Substitutions in a minibinder against a Clostridioides difficile HTH domain-containing protein

The target was an HTH domain-containing protein from Clostridioides difficile.

Target sequence: MNKRQENLLTTLLLKEEFINVNKIANDFECSERTIRNDCKYIDEWLSTFCNAYIKRKPNIGIKFSGDGTDKILVNQKLRGEVKRVNSELHKQVEILNLLLCNNKNLLNF

Starting minibinder sequence: SQAEKIRTLRSLLRRIGKGLREYQRLMDALEKDPEDDVVFLKTKKTYFETSGLINKFIAVANSQ

Co-folded model of the target and the binder:
Amino acid sequence: MNKRQENLLTTLLLKEEFINVNKIANDFECSERTIRNDCKYIDEWLSTFCNAYIKRKPNIGIKFSGDGTDKILVNQKLRGEVKRVNSELHKQVEILNLLLCNNKNLLNF
Amino acid sequence: SQAEKIRTLRSLLRRIGKGLREYQRLMDALEKDPEDDVVFLKTKKTYFETSGLINKFIAVANSQ
């Protein structure tokens, strides 16, 4: 599962209501087709270990559909990589700081 | 224009700062209660949002 697909699933788990696919596509800066394909992949991935799925409601949007056991299993699968995620963020901040130091005149505070 | 670029970069930097503070708060909370799935999901969402803002800042800063 790629970074965009993980972000999509995380968003649906937090929201717990239908979200319009057009809104998601705009927020993620990709096409609605891409979001629908991601949902198809996420459904296949979920089916390998639980009964959860992404529910579609035409003209309304998409929502995570699963019980408490499904949510526990999904969260266990997602909990890998916390140290890697933190390391990636620290690296991005270092790049940001270098840009600020090298371009002080550009961002005169 | 350069003025617009600077305004965009300043706006992104403020949002990045807010996101980084929230991320640290959530990581601290997660350390105290590692099994809190709501805090865990919020931490991941905050990471995705803040990481995206940093990438956008870098892209704008490097543009013409």

All structures and outcomes described here were computed rather than measured, with each predicted complex judged at its interface.

1. With M27Y + K44L in the starting binder, computed binding went up sharply. On the binder's second helix, K44 had formed a salt bridge with target E6, whereas leucine lay against target V85. On its first helix, M27 had only grazed target V82 and N86, and tyrosine settled against N86. Closer packing apparently outweighed the lost charge pair, though neither substitution was tested alone. This design became the running best.

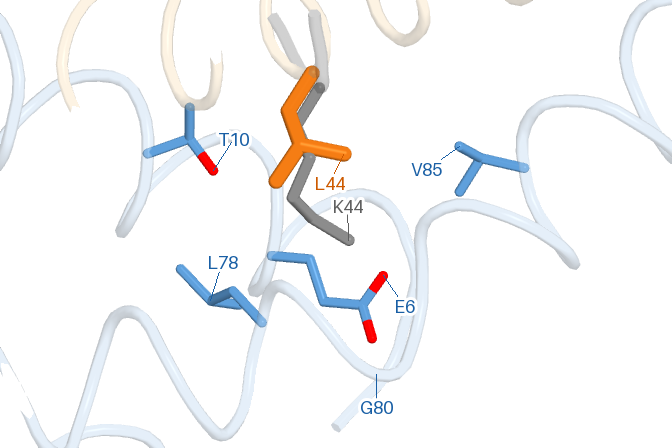
K44L beside target E6, T10, L78 and V85, with the old side chain gray, the new one orange and target residues blue. These views use one predicted model apiece and draw its polar contacts as dashes; the text counts only contacts that most of the models share.

2. R10V + L44S was predicted to bind far worse than the running best. Binder R10 had rested on target F109, and L44 on target V85. The new design could not be placed reliably on the target, so its contacts were unknown. Shortening both side chains, and making position 44 polar, may have removed support at separate parts of the interface.

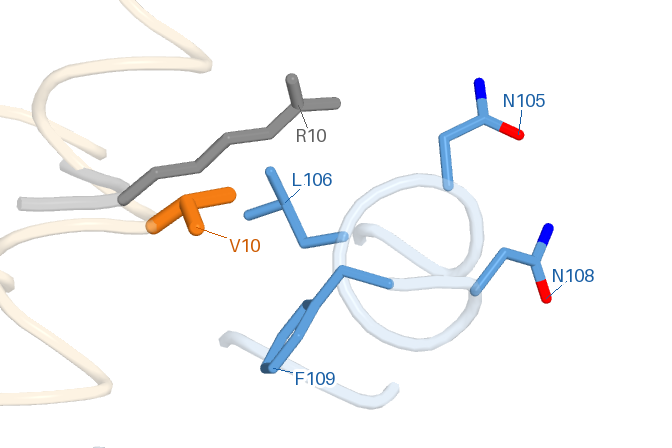
R10V with target N105, L106, N108 and F109.

3. Under L9E + L41E, the modelled interface deteriorated greatly. Binder L41 had sat among target T10, L13 and L14; glutamate kept only L14 and hydrogen-bonded to target N75, which lost its bond to binder D37. Binder E9 still met target L106, as leucine had. Both substitutions put a charge against a target leucine, probably at a cost in shed water that the new bond could not repay.

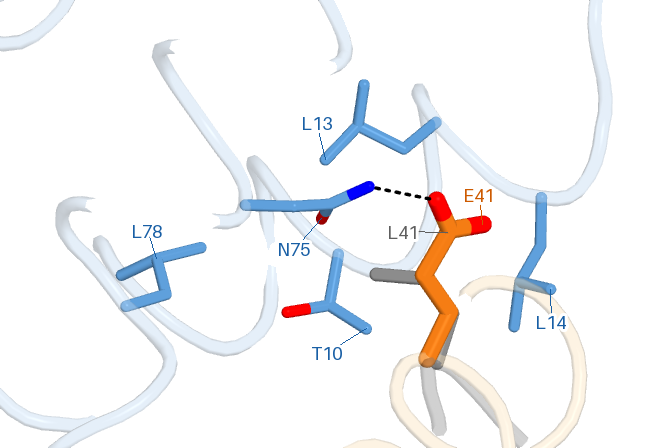
L41E among target T10, L13, L14, N75 and L78.

4. F48H + A61F gave a better predicted binder. Near the end of the binder's second helix, A61 had scarcely reached target L99, while phenylalanine engaged L99, N103 and L106. Histidine at binder position 48 kept the old ring's contacts with target K3, E6 and N7. Filling a largely nonpolar patch was a plausible explanation, although the pairing left the credit uncertain. Both substitutions entered the running best.

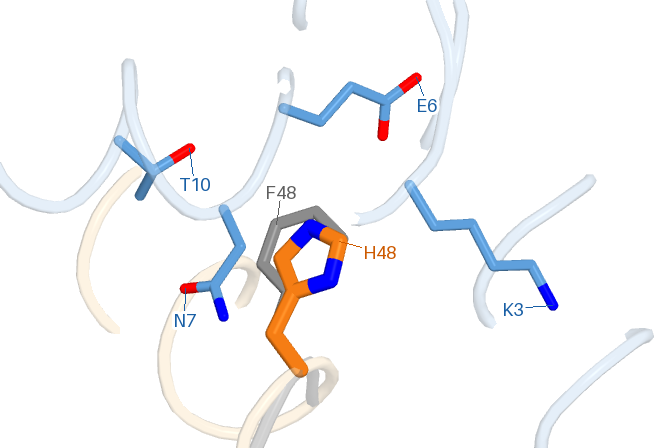
F48H facing target K3, E6, N7 and T10.

5. Y23F + K45L was predicted to diminish binding. Binder Y23 had hydrogen-bonded to target N86; phenylalanine, lacking the hydroxyl, simply lay against target V85, N86 and L89. Leucine at binder position 45 still touched target L14 but could not replace lysine's hydrogen bonds to target N7 and T11. These polar target residues seemed to favor polar partners.

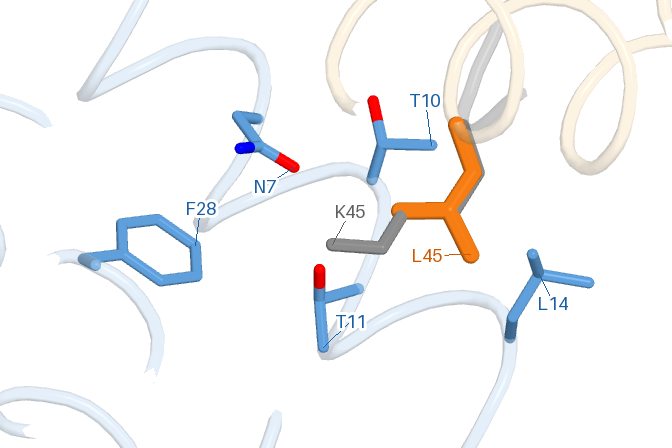
K45L near target N7, T10, T11, L14 and F28.

6. Y27M + H48F left computed binding about level, and the running best stood. Binder M27 only brushed target N86, where tyrosine had made firm contact, and F48 met target K3, E6 and N7 as histidine had. This design differed from the start only by K44L + A61F, so that pair together was enough for roughly the gain made thus far.

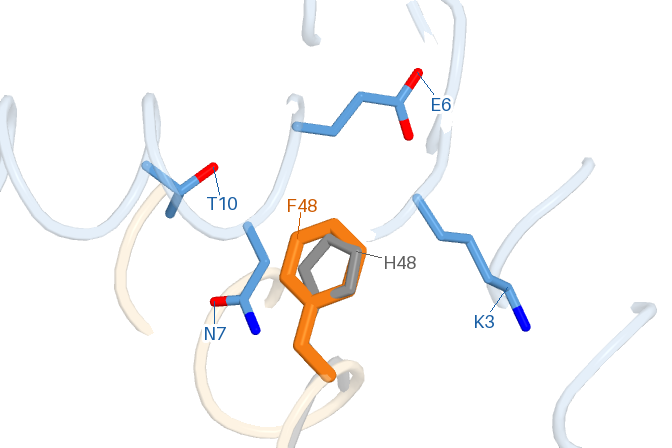
H48F alongside target K3, E6, N7 and T10.

7. Y23M + S51Y made a much poorer predicted binder. Methionine at binder position 23 lost the bond to target N86 and hardly reached target L89. Binder S51 had hydrogen-bonded to target Q92 through side chain and backbone; tyrosine instead leaned on target K3, E88 and Q92, and binder Y47 lost its bond to K3. Added bulk appeared to be a poor exchange for these polar links.

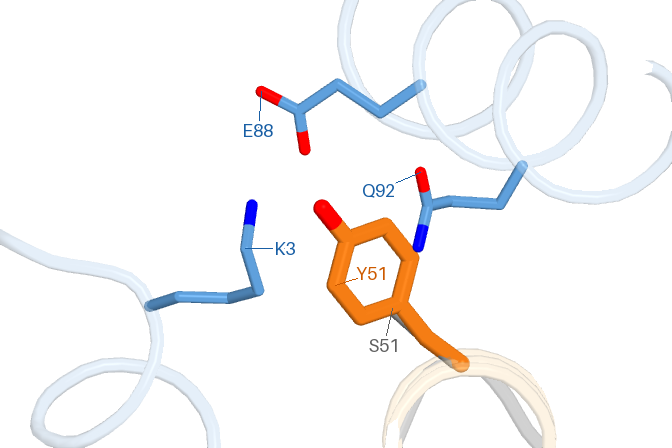
S51Y with target K3, E88 and Q92.

8. With L30A + H48Y, predicted binding was essentially unchanged, and neither substitution was kept. Binder L30 had only skimmed target R79, so alanine, which made no lasting contact, presumably gave up little. Binder Y48 stayed against target E6 and N7, losing target K3 but adding a hydrogen bond to E6. Position 48 seemed tolerant of different aromatic rings.

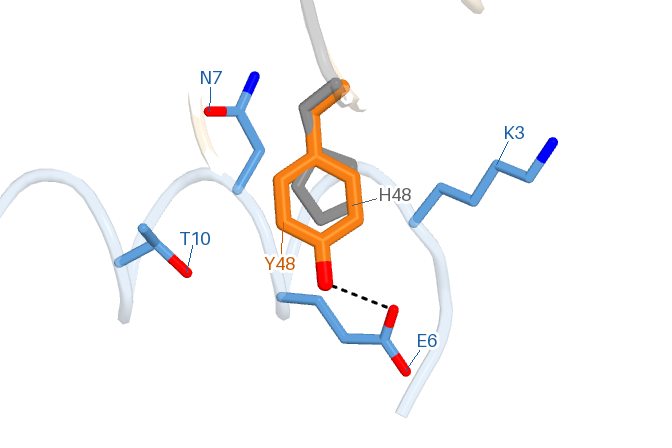
H48Y next to target K3, E6, N7 and T10.

9. After R10E + F40P, computed binding went down steeply. Binder R10 had hydrogen-bonded to the target backbone at N105 and N108, a donor role that glutamate could not fill. Binder F40 had covered target L78, R79 and V82, whereas proline retained only R79 and may have distorted the helix. Nearby, binder D37 lost its hydrogen bond to target N75 and its salt bridge with R79.

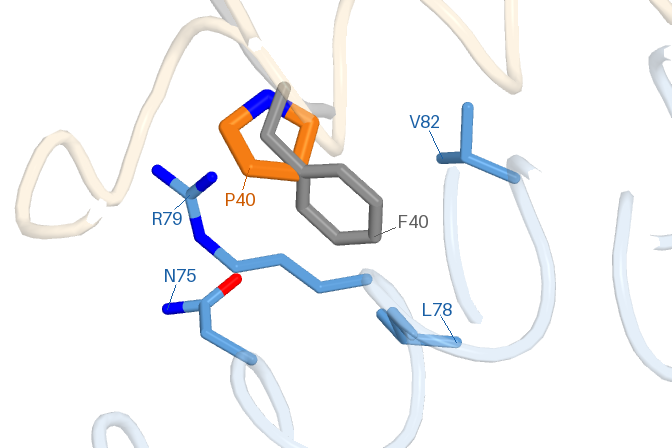
F40P opposite target N75, L78, R79 and V82.

10. D37Q + L44N was predicted to diminish binding severely. Glutamine at binder position 37 preserved the hydrogen bond to target N75 but, being neutral, forfeited the salt bridge with target R79. Binder N44 hydrogen-bonded to target T10, which leucine had merely touched. The missing charge, the loss of nonpolar surface at 44, or both could have been responsible.

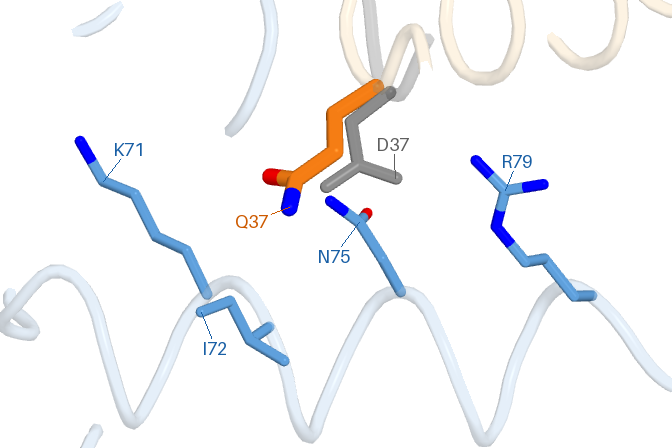
D37Q with target K71, I72, N75 and R79.

11. With F40M + H48F, the modelled interface improved. Binder M40 kept phenylalanine's contacts with target L78, R79 and V82 and also reached N75, while binder L44 left target T10 and gained L78 and V82. The partners of binder position 48 did not change. Flexible methionine may have let this cluster fit more closely, though its effect was not isolated. This design became the running best.

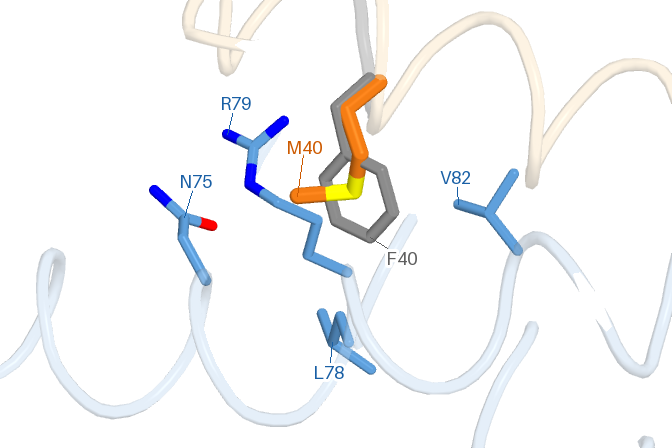
F40M among target N75, L78, R79 and V82.

12. Y27L + F48H was predicted to bind about as well as the running best, which was retained. Binder L27 made only glancing contact with target V82 and N86, where tyrosine had rested. Binder H48 kept phenylalanine's partners and added a hydrogen bond to target E6. Either both changes mattered little or they offset each other.

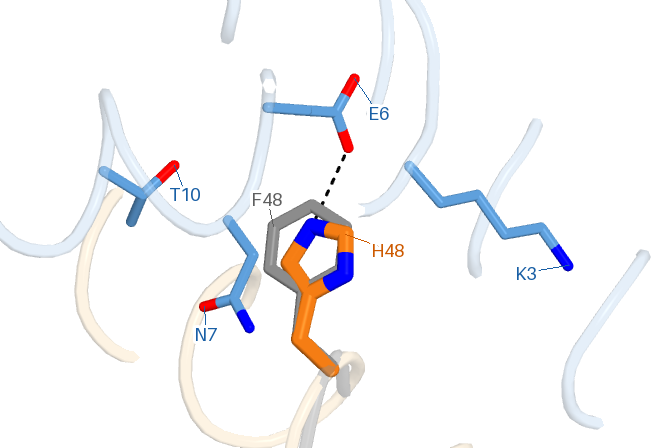
F48H beside target K3, E6, N7 and T10.

13. Y27M + M40Y yielded a poorer predicted binder. Binder M27 maintained the contacts with target V82 and N86. Binder Y40 held target R79 and V82 but lost N75 and L78, and binder L44 also parted from L78. Since M27 had been tolerated earlier, the likelier cause was an awkward fit of the rigid, hydroxyl-bearing ring at 40.

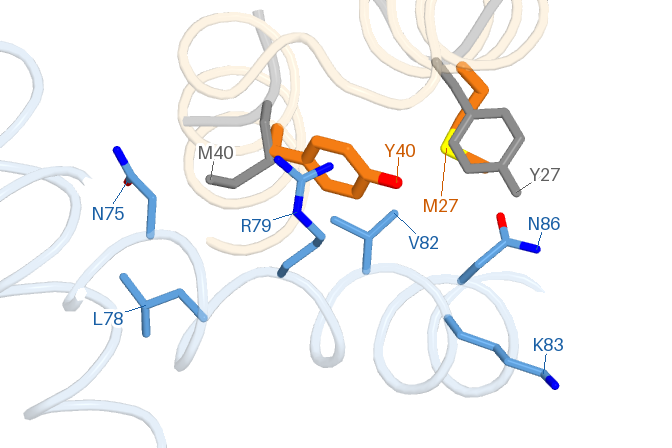
M40Y and Y27M with target N75, L78, R79, V82, K83 and N86.

14. S51R + I54P sent computed binding far down. Binder S51 had hydrogen-bonded to target K3 and Q92, and binder I54 had lain against Q92. No dependable bound arrangement emerged, so new contacts could not explain the result. Proline might have disrupted the binder's second helix, and arginine might have been crowded or repelled near target K3.

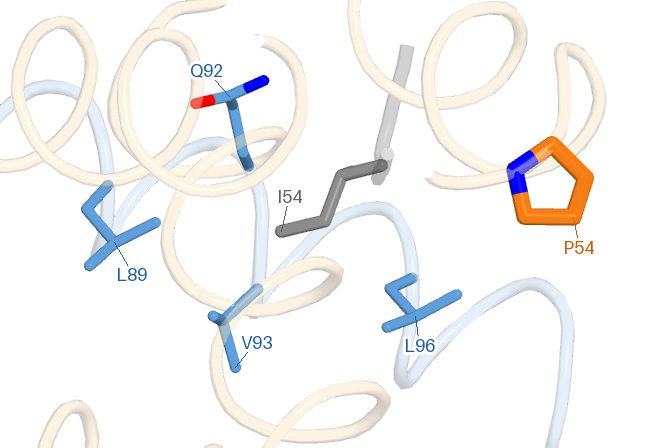
I54P, overlaid on the earlier design's pose, with target L89, Q92, V93 and L96.

15. M40E + L44Q was expected to bind much worse. Binder M40 and L44 had together covered target L78, V82 and V85, but the new design's position on the target was too uncertain to assign contacts. Charged and polar side chains probably suited this hydrophobic stretch badly, in keeping with the designs carrying serine or asparagine at 44.

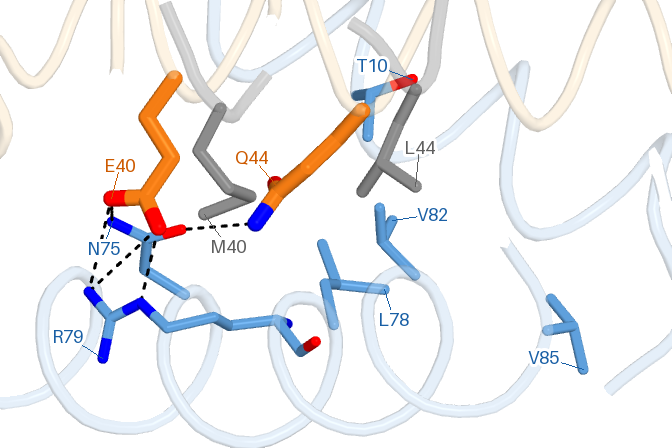
L44Q and M40E with target T10, N75, L78, R79, V82 and V85.

16. Under Y27E + L41F, the modelled interface deteriorated markedly. Binder E27 hydrogen-bonded to target N86 but gave up tyrosine's packing there and on target V82, and binder Y23 and L30 lost packing in the same area. Binder F41 kept target L13 and L14 while exchanging T10 for N75 and L78. A charge near V82 or an oversized ring at 41 could each have contributed.

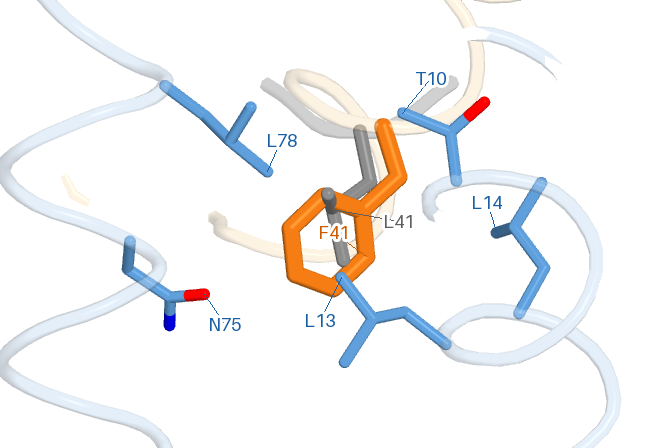
L41F among target T10, L13, L14, N75 and L78.

The best design overall was design 11, a far better predicted binder than the start. It carried M27Y + F40M + K44L + A61F, position 48 having returned to phenylalanine.

Final minibinder sequence: SQAEKIRTLRSLLRRIGKGLREYQRLYDALEKDPEDDVVMLKTLKTYFETSGLINKFIAVFNSQ

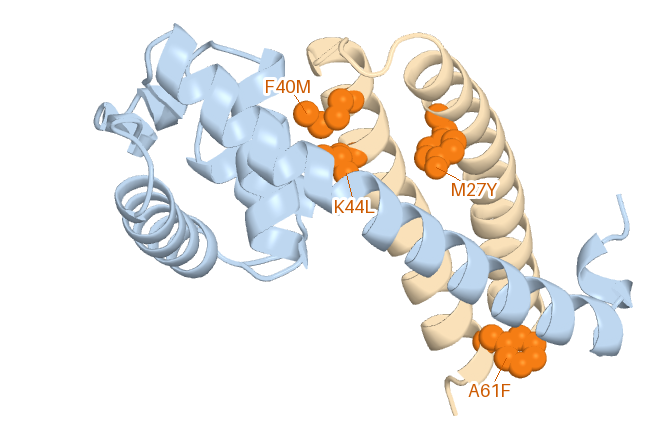
The whole final complex, with the target pale blue, the binder pale orange and side chains differing from the start as orange spheres.

Because substitutions came in pairs, the preferences of single positions remained inferences. The predictions favored hydrophobic side chains along the binder's second helix: methionine at 40 and leucine at 44 over the target's L78, V82 and V85 stretch, leucine at 41 against target L13 and L14, and phenylalanine at 61 against target L99 and L106. Binder L13, I16, L20 and F57 added nonpolar contacts but were never varied.

The predictions also favored keeping specific polar partners: binder R10 for the target backbone at N105, Y23 for target N86, D37 for target N75 and R79, K45 for target N7 and T11, and the small S51 for target Q92. Binder position 48 accepted phenylalanine, histidine or tyrosine, and position 27 tyrosine, methionine or leucine. The computed results argued against polar residues at binder position 44, glutamate at 9, 10, 27, 40 or 41, tyrosine at 40, bulkier residues at 41 or 51, and proline within the second helix.